A phenylalanine in a short loop between helices marks this site on DNA polymerase III subunit delta from Anaerococcus sp. The binder is an antibody Fv. All structures and binding outcomes here are computed, and none has been tested experimentally.

Target sequence: DEIVTAEDVKDQLNEILNLNIFNLTDALSTKDGKRSIEVYETMRKSGEDLFMIYHMIIRQVRNLIGIKSLGSRGFNDSFMQKALGISPFELRKVKGFARNFSLEELFSLHDTLFDMEVRQKSGSFDMDLEIKILIGKIIK

Starting design: VH: QVQLQESGPGLVKPSETLSLTCAVSGYSISSGDYWGWIRQPPGKGLEWIGSINFRGSAVYNPSLKSRVTISVDTSKNQFSLKLSSVTAADTAVYYCAGLDFAEPGFGNWGQGTLVTVSS VL: QSVLTQPPSVSAAPGQKVTISCSGSSSDFDSLYVSWYQQLPGTAPKKLIYDNSKRPSGIPDRFSGSKSGTSATLGITGLQTGDEADYYCGTPDLGGGYVFGGGTKLEIK

The two are predicted to dock like this:
């Protein structure tokens, strides 16, 4: 039931919503500040679920960490696709994006994202503001 | 540009602990993916000892695992090897080297340091 | 832990070509990229090949690599006296570690 074409995935997740999320994570992963802000603001105007945006960002950070960890040790693309649960197309993109980040940077981002989740459950928390701050941290 | 340099005592007595440090210059240890120790007994082949990332996550050669500890000190830009309970079989040239996902396999090797285990 | 088997030595004349084999002991070899290392006498190893067949910057194209089934091959053409060295293959293993082959001494006669 999760084995679908690329077109089916777009349809299942709402074409505009799904494309905007990937546009955001791609822009973040290339450190394109202007595009990152433009895509995020478009998603905000469309009423996108901020928790979904958060989960897609942390997923991308985890994939980047995984590529650097497994790839550096010499595991091949097929192994990494299975271990990370991503398609050949996504793996090729993330491998390219991984060149833009150090492991230190990625773990710092992951720690920030985890802290956001913890604080979100503990009261006064503005997810929109926190995501904007995170975007600034990624693209700097 | 990136340089790795091993340092430590060249002579260690049997049953004692071999302790080496790899100083990394021209590059932050936290910018790399993994950092490894490899040894080579005189006239023999290369043996991987273990590898570590900047957060201290290490993997070890199973044949040495009970005796080996690798650690990292990011503030000094160094990583270290300790091999306990050494015997003459641990006499070798010890190398440090880096691993990077863009060009996997060990690159940026240090020059190596001979450690002799002798009574 | 997997084992990588190499011939102990090979020899050839200057200008000739040679191949050095590296055989993996387990079926996991298909999931692993092979690297090749050159160790000139008295020096640290240097990476010649990564990802089975790719060359780092500065490695001339007369060094080539390939992998098929449970075997990988380093090819060296236009042999020069400066190529006289020990050559090692290397891979990760599924236990999370790394393995070197036993090494092959190349003699240029």

Numbering runs sequentially along each chain rather than by an antibody scheme. Binder residues are marked VH or VL, and unmarked residues belong to the target.

Q: VH Gly32, in CDR-H1, only grazes the target's Leu103. How does the VH G32R variant bind compared with the starting design?

A: It is predicted to bind far more weakly, so the starting design remains the running best. No reliable pose emerges to explain why, though arginine may be too bulky for a place held by glycine.

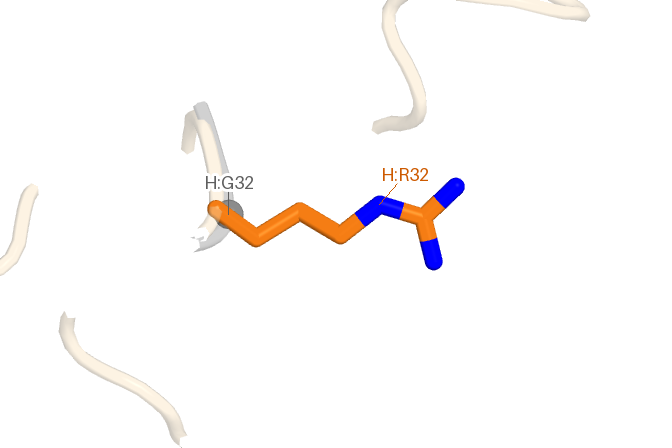
VH G32R, with the old residue gray and the new one orange; target residues, blue in other close-ups, are too distant to be drawn. The close-ups each come from a single predicted structure, whose polar contacts are dashed; a bond that most other predictions lack is treated as absent in the text.

Q: VH Phe54, in CDR-H2, rests against Leu103, Glu104 and Phe107 on a target helix. Is binding enhanced by VH F54L?

A: Yes, predicted binding is enhanced, and this becomes the running best. Leucine keeps the same partners. VH Asp33 gains Leu103, VH Phe101 trades Arg99 for Lys95, and VH Ser30 loses its hydrogen bonding to Glu104. A smaller hydrophobic side chain may fit this largely nonpolar patch more comfortably.

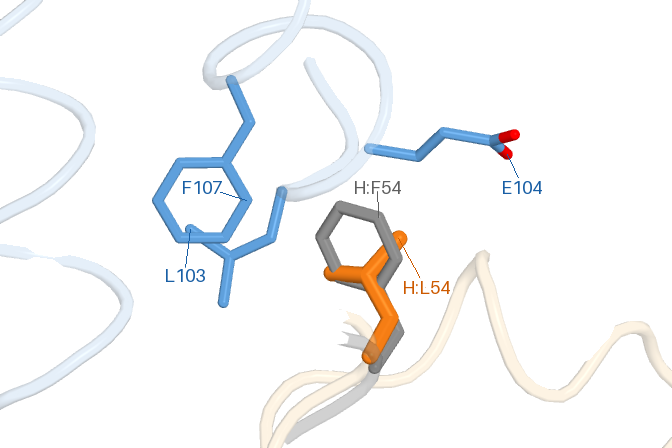
VH F54L beside target Leu103, Glu104 and Phe107.

Q: VH Tyr34 lies against Ser69 and Arg73, VH Leu99 brushes Ser72 and Arg73, and VL Asp93 skims Phe75. How does predicted affinity change with VH Y34L/L99I plus VL D93N?

A: It falls sharply, and the mutations are dropped. VH Ile99 settles against Ser72, but VH Leu34 and VL Asn93 make only glancing contact. VH Asp33 also loses Ser72 and Leu103. The fit along the helix may loosen, though no single mutation can be blamed.

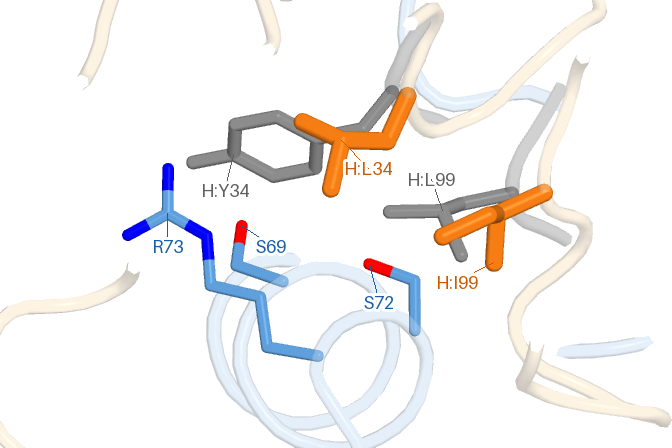
VH Y34L/L99I with target Ser69, Ser72 and Arg73.

Q: VH Phe101, in CDR-H3, nestles among Ile67, Lys68, Ser72, Lys95 and Ala98. Is VH F101L worth making?

A: Probably not; binding is predicted to fall, so phenylalanine stays. Leucine reaches only Lys68 and Gly71, suggesting that the larger ring is needed to span the neighboring helices.

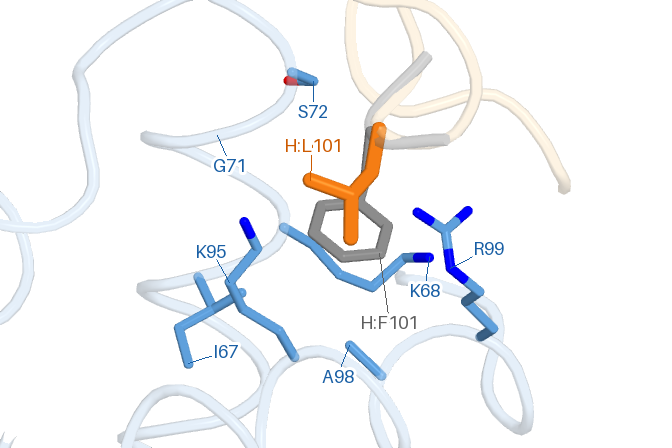
VH F101L among target Ile67, Lys68, Gly71, Ser72, Lys95, Ala98 and Arg99.

Q: VH Asp33, in CDR-H1, forms a salt bridge with Lys68 and touches Ser72 and Leu103. Would VH D33N compromise the binder's hold?

A: Yes, the predicted hold weakens greatly, and aspartate is kept. Asparagine hydrogen-bonds to Ser72 and the Lys68 backbone, but the salt bridge is gone. Because the side chains are similar in size, the lost charge is the likely cause.

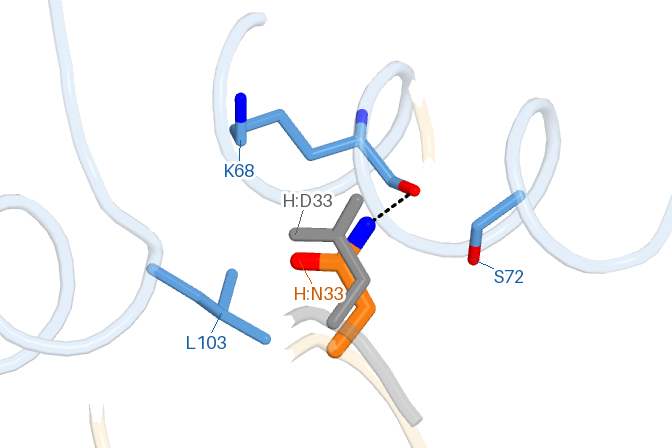
VH D33N with target Lys68, Ser72 and Leu103.

Q: VL Tyr33, in CDR-L1, lines Gly74, Phe75 and Asn76, with a backbone hydrogen bond to Gly74. VL Gly96 hydrogen-bonds through its backbone to Arg73, and VH Asp100 grazes Ser72. Which way does affinity move with VH D100N plus VL Y33V/G96E?

A: Steeply downward in the prediction, so the running best stands. VL Val33 keeps the Gly74 bond but loses Phe75, VL Glu96 loses the Arg73 bond, and VH Asn100 remains peripheral. Either loss could matter, but this round cannot separate the mutations.

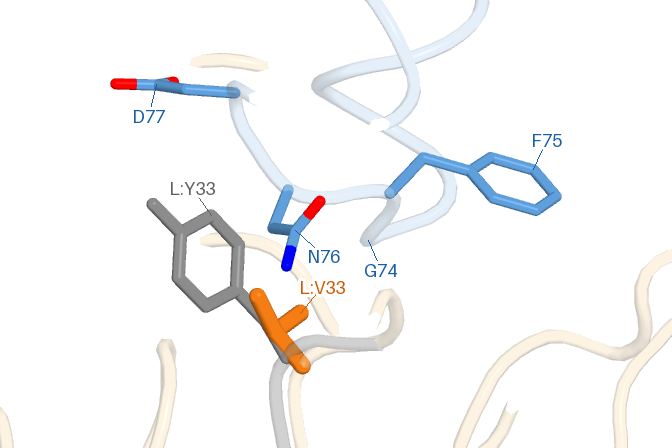
VL Y33V beside target Gly74, Phe75, Asn76 and Asp77.

Q: VH Tyr34, in CDR-H1, leans on Ser69 and Arg73. How does the VH Y34R variant bind compared with the running best?

A: It is predicted to bind much more weakly and is discarded. The arginine only brushes Ser72, and the pose shifts. New backbone hydrogen bonds reach Lys95 and Asn76, but VH Asp33 loses its Lys68 salt bridge. Added positive charge near Lys68 and Arg73 plausibly displaces the binder.

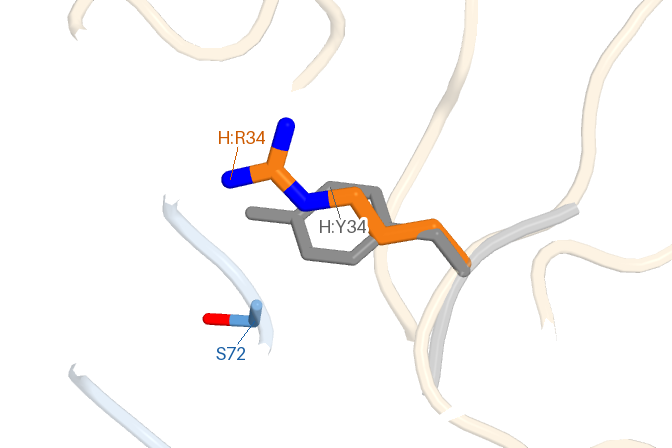
VH Y34R near target Ser72, with the old binder overlaid on the new pose.

Q: VH Asp33 pairs with Lys68, VL Tyr33 lines the Phe75 loop, and VH Ala102 has no steady target contact. Is binding enhanced by VH D33H/A102M plus VL Y33L?

A: No, predicted binding is greatly diminished, and the set is rejected. With no dependable pose, new contacts cannot be read. Removing the negative charge facing Lys68 is a reasonable suspect, although the other mutations may contribute.

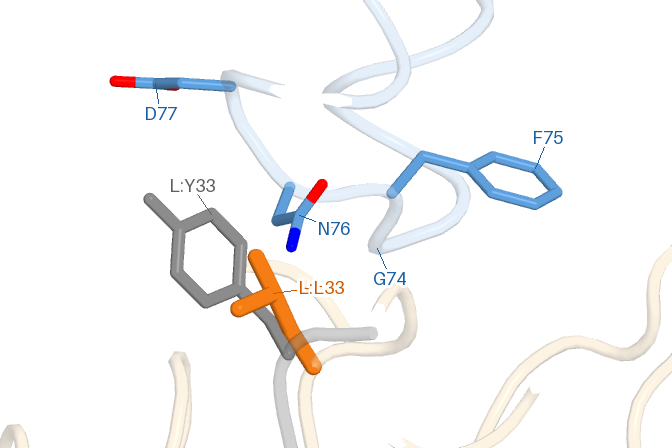
VL Y33L with target Gly74, Phe75, Asn76 and Asp77.

Q: VH Arg55, in CDR-H2, lies on Phe107 and forms a salt bridge with Asp111, while VH Asp33 holds Lys68 and VL Tyr33 meets the loop. How does predicted affinity change with VH D33L/R55K plus VL Y33D?

A: It falls steeply, leaving the running best unchanged. Again no trustworthy pose appears. Leucine cannot form a salt bridge with Lys68, which may explain part of the drop; whether lysine could replace VH Arg55 remains open.

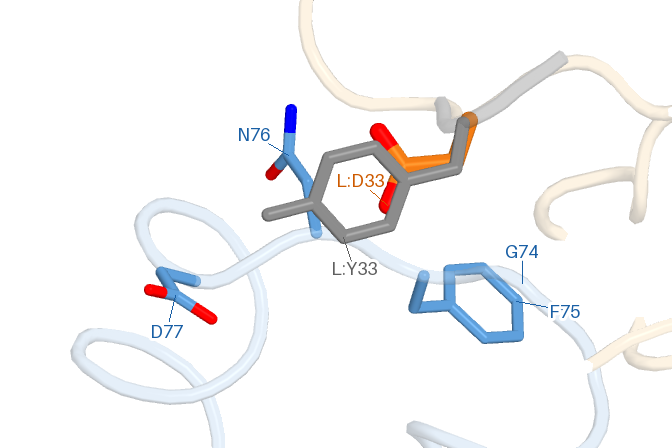
VL Y33D with target Gly74, Phe75, Asn76 and Asp77.

Q: VL Tyr33 sits along Gly74, Phe75 and Asn76. Is VL Y33K worth making?

A: Probably not; binding is expected to fall, and tyrosine stays. Lysine preserves the backbone bond to Gly74 but loses Phe75 and comes close to Lys95, while VL Ser31 loses Phe79. Poorer packing and like-charge repulsion probably both count.

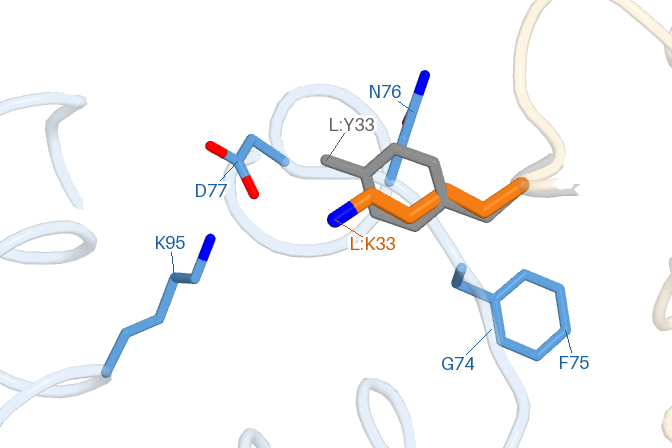
VL Y33K with target Gly74, Phe75, Asn76, Asp77 and Lys95.

Q: VH Asp33 contacts Ser72 and Leu103 alongside its Lys68 salt bridge. Would VH D33G compromise the hold?

A: Yes, the modeled hold suffers badly, and the mutation is dropped. No pose can be assigned with confidence. Glycine removes both the charge and the side chain's bulk, and the outcome fits a need for negative charge here.

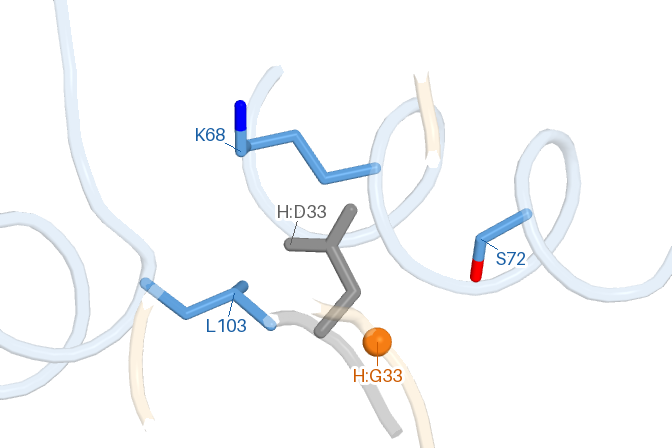
VH D33G with target Lys68, Ser72 and Leu103.

Q: VL Leu32, in CDR-L1, rests on Phe75. Which way does affinity move with VL L32F?

A: Upward, by prediction, and the mutation joins VH F54L in the running best. The new ring still meets Phe75. VL Tyr33 gains a hydrogen bond to Asp77 and VH Leu99 closes onto Ser72, while VL Leu94 leaves Phe79. Contact between aromatic rings may seat the target loop better.

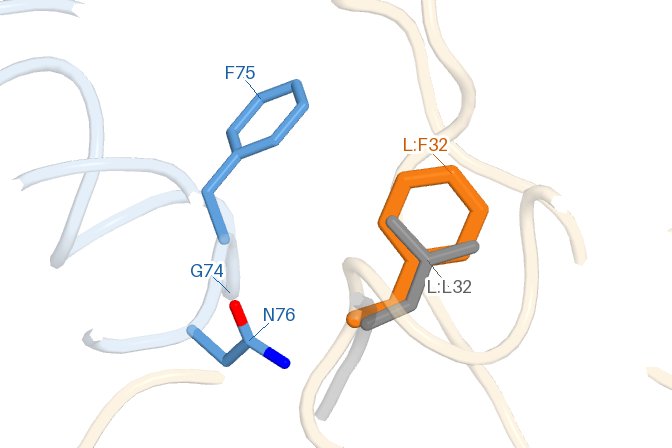
VL L32F beside target Gly74, Phe75 and Asn76.

Q: VH Tyr34 now hydrogen-bonds to Ser69, VL Tyr33 to Gly74 and Asp77, and the VL Gly96 backbone to Arg73. How does the variant with VH Y34S plus VL Y33K/G96L bind compared with the running best?

A: It is predicted to bind more weakly and is not kept. VH Ser34 scarcely reaches Arg73. VL Lys33 forms a salt bridge with Asp77 but loses Phe75 and sits near Lys95. VL Leu96 keeps the Arg73 bond and adds Phe75. The lysine, unfavorable alone, may again contribute.

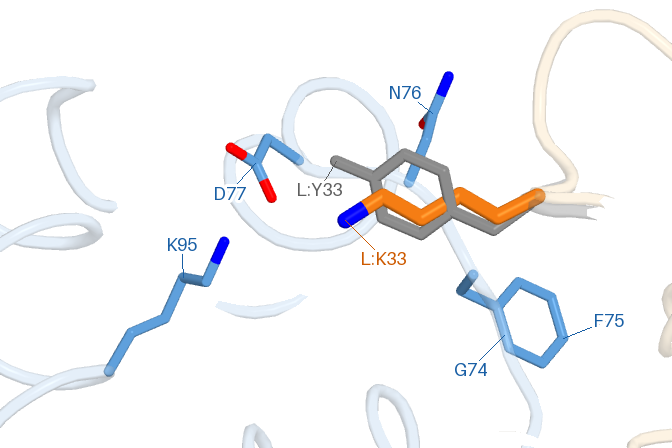
VL Y33K beside target Gly74, Phe75, Asn76, Asp77 and Lys95.

Q: VL Pro92, in CDR-L3, touches Arg73, Gly74 and Phe75. Is binding enhanced by VL P92A?

A: No, predicted binding is essentially unaltered, and the running best stands. Alanine retains Gly74 and Phe75 but gives up Arg73, suggesting that the proline ring adds little.

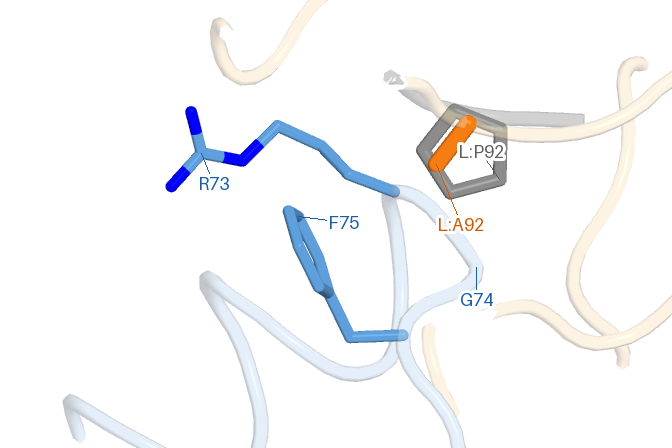
VL P92A with target Arg73, Gly74 and Phe75.

Q: VH Tyr34 engages Ser69 and Arg73, VH Leu99 in CDR-H3 meets Ser72, and VL Pro92 spans Arg73 to Phe75. How does predicted affinity change with VH Y34L/L99Q plus VL P92G?

A: It rises, and the whole set is carried forward. VH Leu34 keeps Arg73 but loses Ser69, while VH Gln99 and VL Gly92 only skim the target. VH Phe101 trades Lys95 for Arg99, and VH Pro104 leaves Gly71 and Ser72. These sparser contacts do not explain the gain. VH Y34L also appears in the much poorer third round, so the accompanying residues seem to matter.

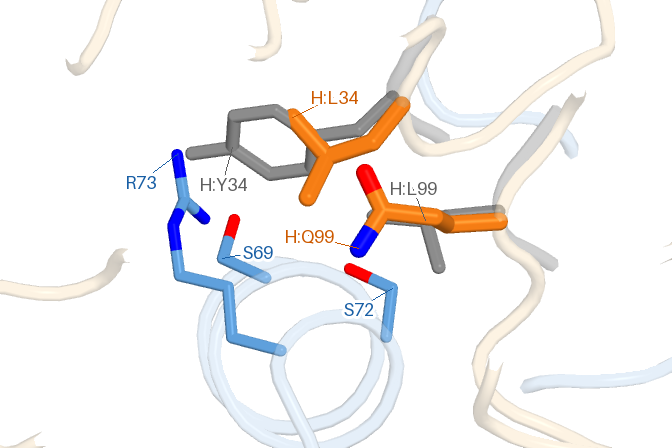
VH Y34L/L99Q with target Ser69, Ser72 and Arg73.

The overall best design carries VH Y34L/F54L/L99Q and VL L32F/P92G, and is predicted to bind far better than the start.

Final design: VH: QVQLQESGPGLVKPSETLSLTCAVSGYSISSGDLWGWIRQPPGKGLEWIGSINLRGSAVYNPSLKSRVTISVDTSKNQFSLKLSSVTAADTAVYYCAGQDFAEPGFGNWGQGTLVTVSS VL: QSVLTQPPSVSAAPGQKVTISCSGSSSDFDSFYVSWYQQLPGTAPKKLIYDNSKRPSGIPDRFSGSKSGTSATLGITGLQTGDEADYYCGTGDLGGGYVFGGGTKLEIK

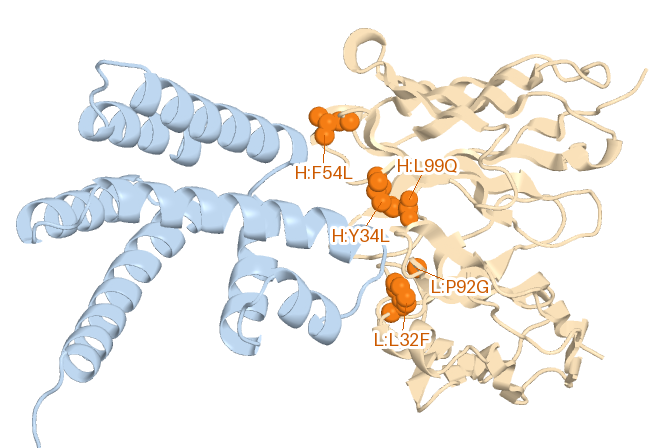
The final complex, with the target pale blue, the binder pale orange and the side chains that differ from the start as orange spheres.

Against the target's helices, the predictions favor aspartate at VH 33 to pair with Lys68, an aromatic ring at VH 101 to reach Ile67 and Ala98, and leucine over phenylalanine at VH 54 beside Leu103 and Phe107. VH Arg55 retains its salt bridge with Asp111, though it is never mutated alone.

At the target loop, they favor phenylalanine at VL 32 against Phe75 and tyrosine at VL 33 beside Asn76 and Asp77, supported by hydrogen bonds from the VL backbone to Arg73, Gly74 and Asn76. VH Leu34, VH Gln99 and VL Gly92 are supported only as a set.

The predictions argue against removing the charge at VH 33, shrinking VH 101 to leucine, and placing positive side chains at VH 32, VH 34 or VL 33, facing a site already rich in lysine and arginine.